# Shaping a minibinder against serine acetyltransferase

Let's begin with a proline. It sits in a short loop between two helices of our target, serine acetyltransferase from Rhodopirellula sp. SM50, and its ring marks one end of a largely hydrophobic site. Facing that site is a 68-residue minibinder. Every structure and outcome here is computed, and nothing has been measured.

The target sequence: MSPPLMLYRLGNTLHRLGVPLVPKCITWTNRLLFACMIPSSAVLGRRVTLGYWALGIVIHKDAVLGDDCWIMQNVTIGRKSGEQGVPKLGRNVAVGAGAVILGNIELGDHCVVGANSVVNRSFPACSVIAGVPAKLIRELPAGQTQSHYRER

The starting binder: HDEDSLSSELLFRILALAFIAAYKVVTDKERREQIFEAVARNVKEQMSPEAAERFIEILYAEKERLQQ

The predicted pose of the binder on its target:
């Protein structure tokens, strides 16, 4: 598990316990040490991978990522300006480097987001999406879904 | 072992400081025990068994020192 993820996990644990101040301090320590913004209040499932020690990853404080997600460097998961709500990612979603996922949207389980894509609408499970704005490239066939998480 | 890396040492120090800060901010004895237990569980789930044991020993020592 990478250092920024360990810091996030500690911060999230303390946040859930209602500890004041310290979870935010951990978030800012992560910002200063590893150049990532992963708030303690965000929900990251188990076995999540943050590529290159989360370099340049920015995740909204209310975002939800399911288990086994794989988030590469410089990914932004955030709110669309002028709108309420933030992205929810299912299980085993892979997000390529530099992708931007915005708005009150959901990505179903096993979705694959191409590098440098801008995702501003929801896609069902097993969607391979890419582009600016992102469009469906293809669907993963039944039986071709596999965990992007790699055991260490 | 001589696999001590600067980043591993720095990470353990930061995690310990975060525990100490949480412990000092929360004065209720029962909540302090909940914090220790939750942090220890988190570490056991996320670190190798050897690293987790070493770090939990540090947490216990700091907990005892702070309870004077």

Our proline is target P20. The binder's first helix lays L11, L15, A18, A22 and V25 along the site, from target P3 to P20. Its second helix contributes R31, I35, V39, N42 and Q46, while V26 and M47 reach in from loops. Each round makes substitutions in the best binder so far, which we call the reference.

## Round 1: A22V

A22V on the target: a probable impairment of binding. Binder A22, in the first helix, rests against target L14 and V22. With valine there, the prediction no longer settles on a reliable complex. I infer that the space is tight for a branched side chain, which also suits a helix less well. We keep the starting design.

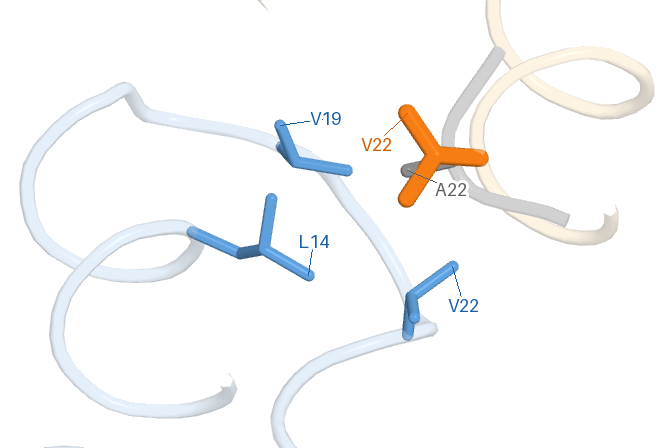
Binder A22V near target L14, V19 and V22, with the old side chain gray, the new one orange and target residues blue. These views use one predicted model apiece and draw its polar contacts as dashes; only those that persist from model to model count as bonds in the text.

## Round 2: I14K+A22M

Now we evaluate I14K+A22M, and the result is predicted to bind far more loosely than the reference. Binder I14, also in the first helix, only grazes target L7, T29 and L33. The variant cannot be placed with confidence. Lysine brings charge to a greasy surface and methionine may crowd position 22, but we cannot separate the two effects. Neither stays.

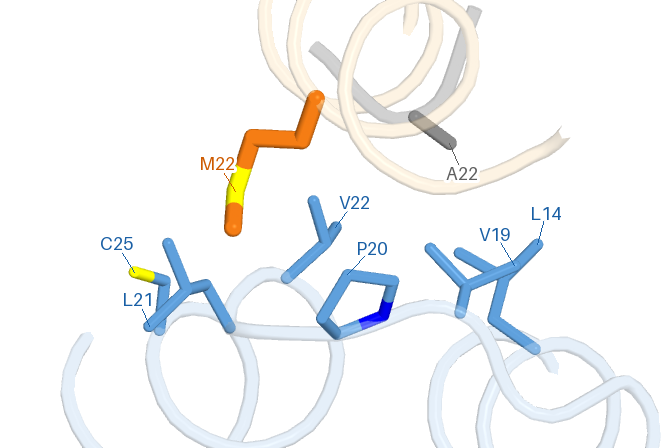
Binder A22M, laid onto the earlier design's pose, near target L14, V19, P20 and V22.

## Round 3: Q46S

Variant Q46S, set against the target: a predicted gain in affinity. Binder Q46, late in the second helix, lies against target M1 and R9. Serine keeps M1 and trades R9 for M6, while binder L11 loses its own contact with M6. Perhaps a short side chain lets this end nestle more comfortably. Q46S enters the reference.

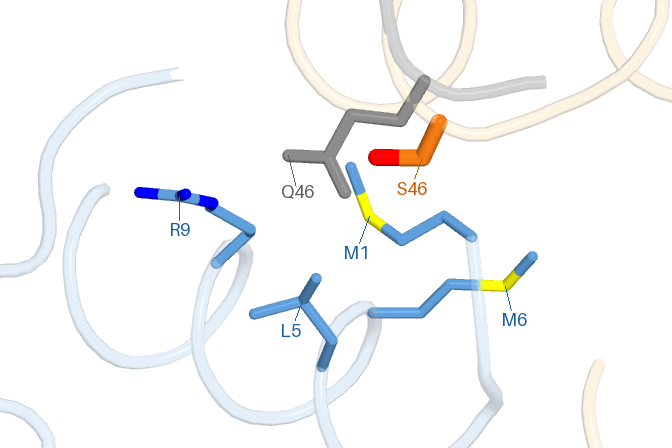
Binder Q46S near target M1, L5, M6 and R9.

## Round 4: I14L+V39Y

In this binder, I14L+V39Y sharply reduces predicted binding. Position 14 is at the fringe, whereas binder V39, in the second helix, sits against target L10. No dependable binding arrangement emerges. Fitting a tyrosine ring into a valine's space looks the harder demand, although the leucine could contribute. The reference stands.

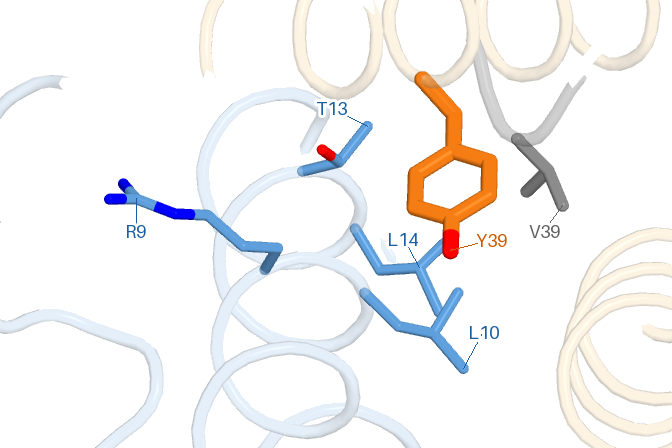
Binder V39Y near target R9, L10, T13 and L14.

## Round 5: A21F+A38L

In the A21F+A38L variant, the modelled bond with the target is much weaker than in the reference. Binder A21, in the first helix, just brushes target V22, and A38, in the second, brushes target T13 and L17. After both grow, the complex becomes uncertain. Light contact, it seems, need not mean spare room, though either substitution could be responsible. Both alanines remain.

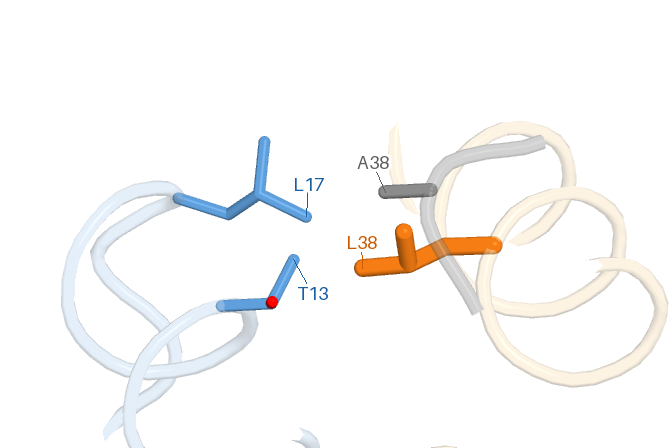
Binder A38L near target T13 and L17.

## Round 6: V25M

V25M on the target: probably a wash. Binder V25 ends the first helix, against target P20. Methionine keeps that contact and reaches target L21 too. Binder A22 picks up target V19 and M47 picks up M6, but binder V26 lets go of V19. The gains and the loss may simply cancel, and we stay with valine.

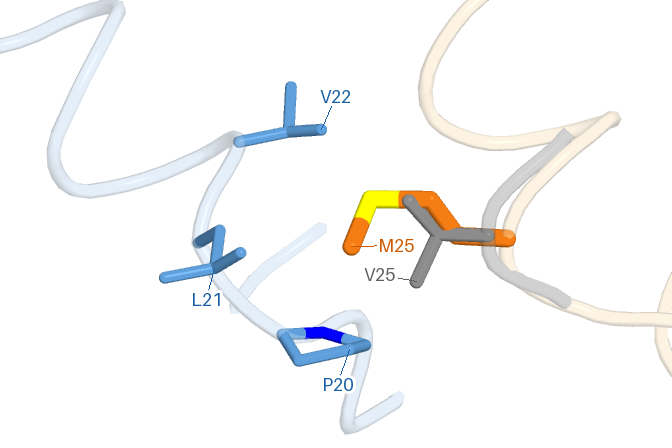
Binder V25M near target P20, L21 and V22.

## Round 7: R31Y

Next we evaluate R31Y, and the computed result is a far looser binder than the reference. Binder R31, in the second helix, hydrogen-bonds to the backbone of target L17. With tyrosine, there is no trustworthy placement. Arginine's long, flexible donor suits the carbonyls exposed at a helix end, and a rigid ring presumably cannot copy it. Arginine stays.

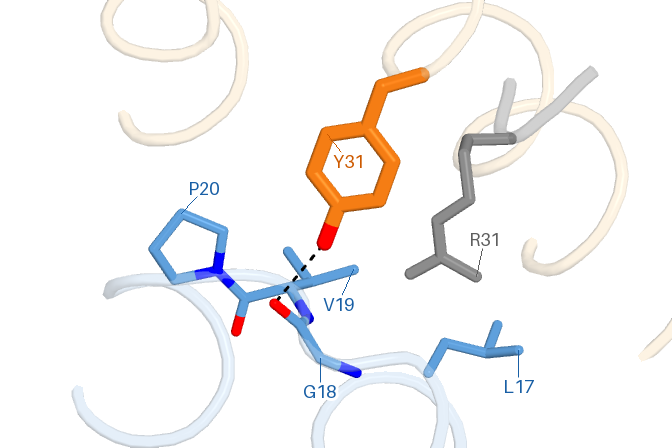
Binder R31Y near target L17, G18, V19 and P20.

## Round 8: A22S

Variant A22S, facing the target: an expected gain in affinity. In the reference, binder A22 rests on target L14. Serine touches target L14, V19 and V22 only lightly. Elsewhere, binder L11 and M47 gain contact with target M6, and binder I14 with target T29. Remembering the valine, I infer that staying small matters here more than being hydrophobic, although the contacts don't show why serine beats alanine. A22S joins Q46S in the reference.

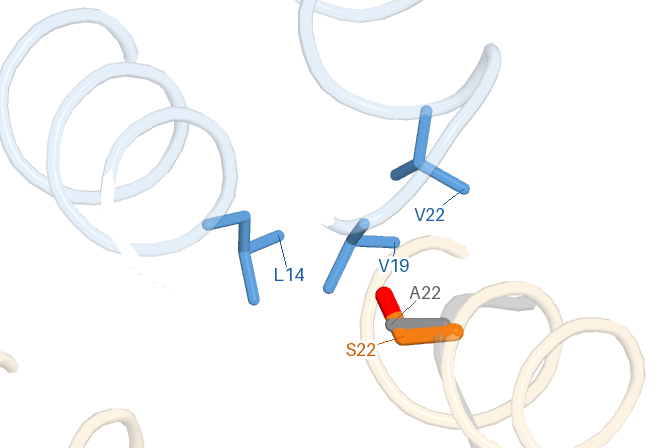
Binder A22S near target L14, V19 and V22.

## Round 9: L15T+M47F

In this binder, L15T+M47F greatly boosts predicted binding. The partners are unchanged: binder position 15, in the first helix, still meets target L10, and position 47, in a loop, still meets target M6. Meanwhile, binder I14 loses target T29, and V39 loosens its hold on L10. An aromatic ring is a good match for methionine, and the smaller threonine may ease the fit, but neither can claim the credit alone. Both go into the reference.

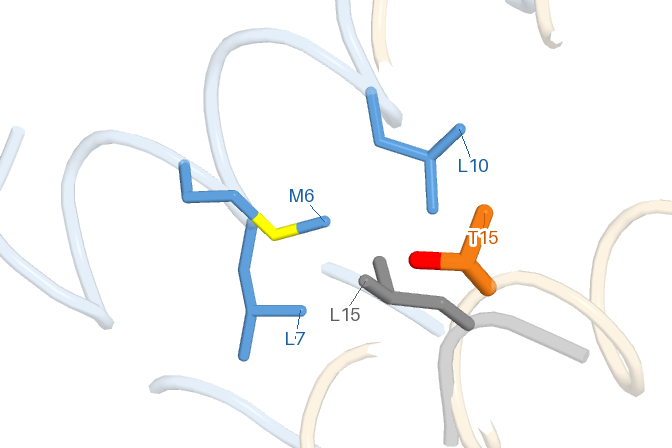
Binder L15T near target M6, L7 and L10.

## Round 10: Q34L

In the Q34L variant, the predicted bond with the target is about as strong as in the reference. Binder position 34, in the second helix, only skims target L17 with either side chain, so extra hydrophobicity apparently buys little. Binder N42 exchanges its hydrogen bonds to target T13 and the R9 backbone for packing against L10, with no evident net cost. We keep glutamine.

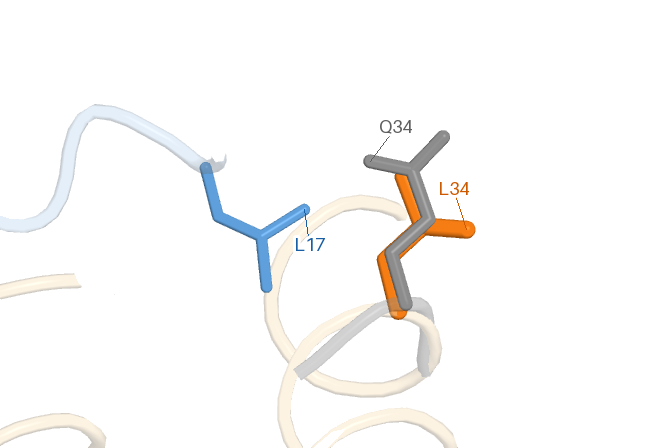
Binder Q34L near target L17.

## Round 11: V26K

V26K on the target: probably a severe impairment. Binder V26, in the loop between the helices, leans on target V19. Lysine finds no lasting partner, and binder N42 loses its hydrogen bond to the target R9 backbone. The likely lesson is that V19 needs a nonpolar neighbor, while a charged side chain prefers water. Valine stays.

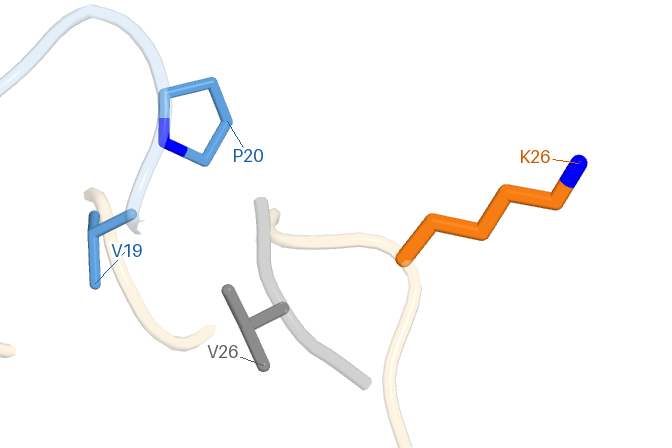
Binder V26K near target V19 and P20.

## Round 12: D4E+N42H

Here we evaluate D4E+N42H, and it is expected to bind about as tightly as the reference. Binder position 4, in the opening loop, has no steady contact before or after. Binder N42 hydrogen-bonds to target T13 and the R9 backbone. Histidine instead bonds to the target M6 backbone and lies against M6, R9 and L10, while binder S22 settles against target V19. One polar arrangement seems able to replace another. We adopt neither substitution.

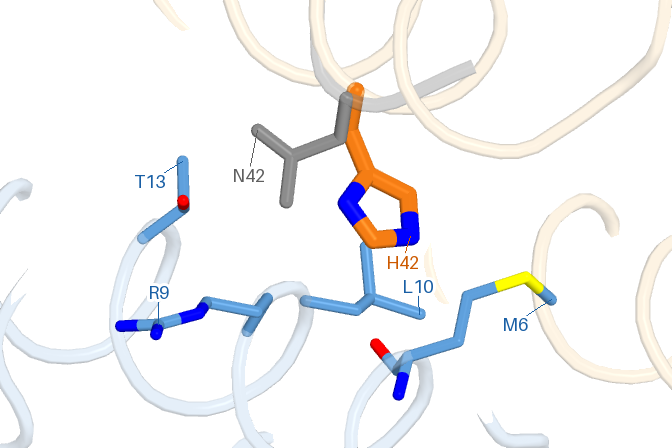
Binder N42H near target M6, R9, L10 and T13.

## Round 13: V25L

Variant V25L, set against the target: a large predicted loss in affinity. Leucine touches target P20 just as binder V25 does. Binder N42 loses its bond to the target R9 backbone, but that also happens harmlessly with Q34L, so the contacts don't explain this result. Since methionine is tolerated in an earlier reference, shape may matter more than size. We keep valine.

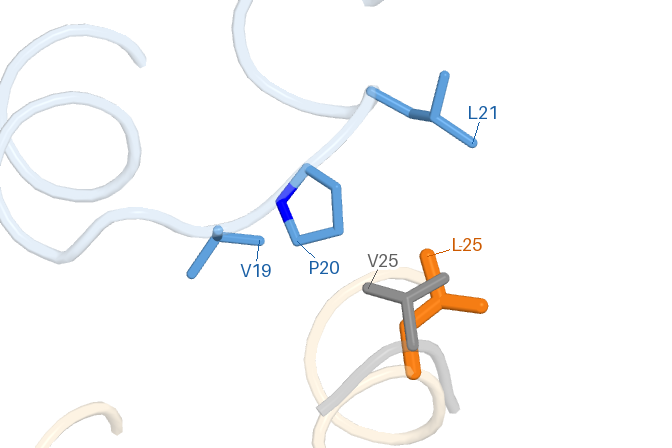
Binder V25L near target V19, P20 and L21.

## Round 14: L11M

In this binder, L11M leaves predicted binding essentially unaltered. Binder L11, in the first helix, sits among target P3, M6 and L7. Methionine keeps them all and extends to target F34. Either hydrophobic side chain appears to serve, and the longer reach earns nothing clear. Leucine remains.

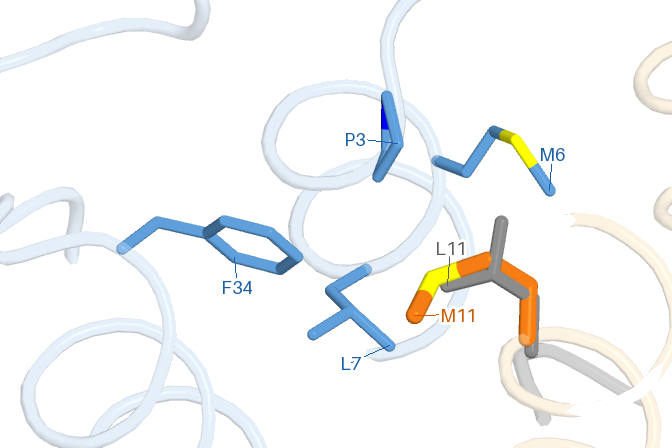
Binder L11M near target P3, M6, L7 and F34.

## Round 15: L17A

In the L17A variant, the computed bond with the target is about as strong as in the reference. This is the binder's own L17, in the first helix. Neither leucine nor alanine holds any contact with the target, which probably explains the indifference. The reference is unchanged.

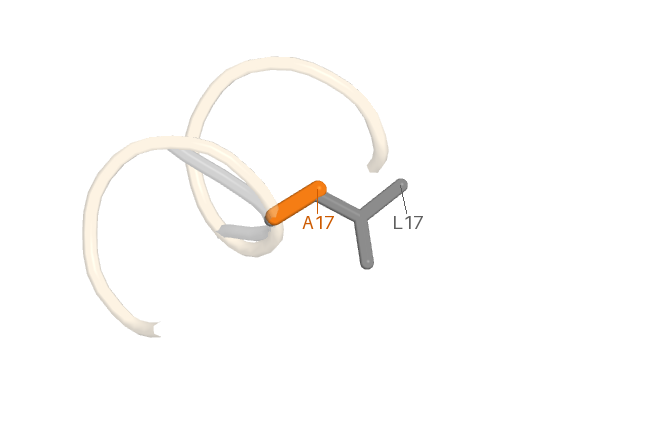
Binder L17A, with no target residue close enough to be drawn.

## Round 16: A18D+V39L

A18D+V39L on the target: probably a major impairment. Binder A18, in the first helix, fits against target I26, and binder V39 now only grazes target L10 and L14. The variant yields no convincing complex. Burying aspartate's charge among hydrocarbons would be costly, and leucine may crowd position 39, but the pairing leaves the cause open. We take neither.

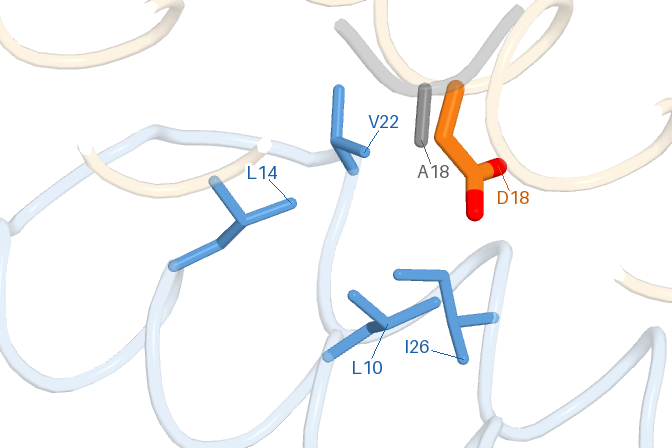
Binder A18D near target L10, L14, V22 and I26.

## Round 17: H1Y+R31Y

We evaluate H1Y+R31Y, and the model gives a far looser binder than the reference. Binder H1, at the chain's tip, has no stable contact, while R31 now hydrogen-bonds to the backbones of target L17 and G18. The variant's position on the target is unresolved. Because R31Y alone has a similar effect in round 7, losing arginine is the likely cause. Both substitutions are dropped.

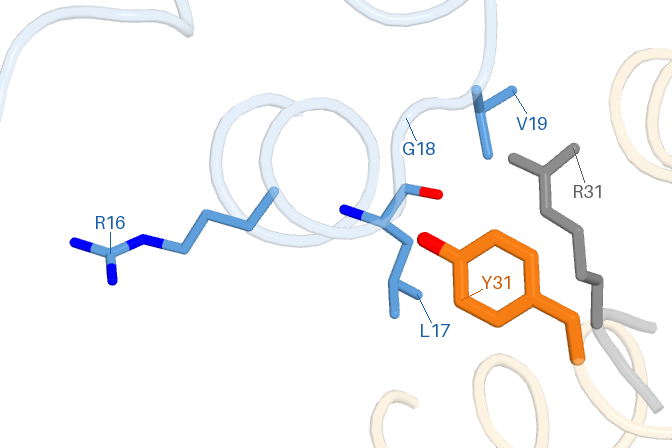
Binder R31Y, laid onto the earlier design's pose, near target R16, L17, G18 and V19.

## Round 18: F47Y

Variant F47Y, facing the target: no real change in predicted affinity. Binder F47 lies on target M6, and tyrosine does the same. The shared ring presumably does the work, with the hydroxyl adding little. Phenylalanine stays.

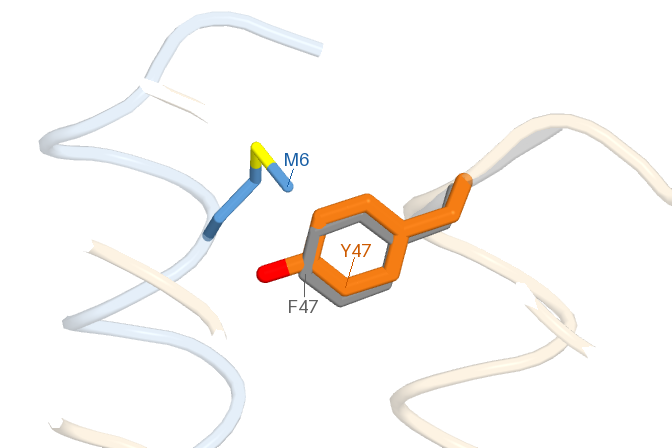
Binder F47Y near target M6.

## What this target wants from a binder

The best design carries L15T+A22S+Q46S+M47F. It has a confidently modelled interface and is predicted to bind far better than the start.

Its sequence: HDEDSLSSELLFRITALAFIASYKVVTDKERREQIFEAVARNVKESFSPEAAERFIEILYAEKERLQQ

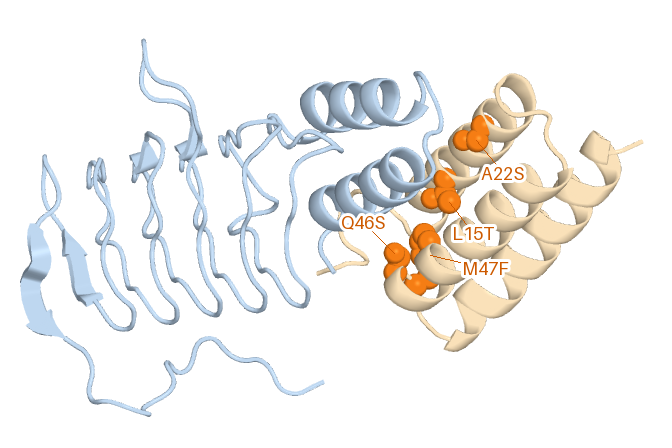
The whole final complex, with the target pale blue, the binder pale orange and side chains that differ from the start as orange spheres.

So what do the predictions favor? Around target P3, M6 and L7, they favor hydrophobic cover: leucine or methionine at binder 11, I14 beside it, and phenylalanine or tyrosine at 47, with a small serine at 46. Binder T15 meets target L10, though its benefit is seen only together with F47.

Through the middle, they favor compact side chains: binder A18 against target I26, and serine at binder 22. At the target's loop, they favor nonpolar partners, with binder V26 and I35 on V19, and valine or methionine at binder 25 on P20. For polar contacts, they favor binder R31 reaching the backbone of target L17 and G18, and asparagine or histidine at binder 42.

The predictions argue against valine at binder 22, leucine at 25, lysine at 26 and tyrosine at 31. More tentatively, because those substitutions come in pairs, they discourage charge at binder 14 or 18 and added bulk at 21, 38 or 39. Above all, they favor a close fit, since touching more of this target does not by itself improve predicted binding.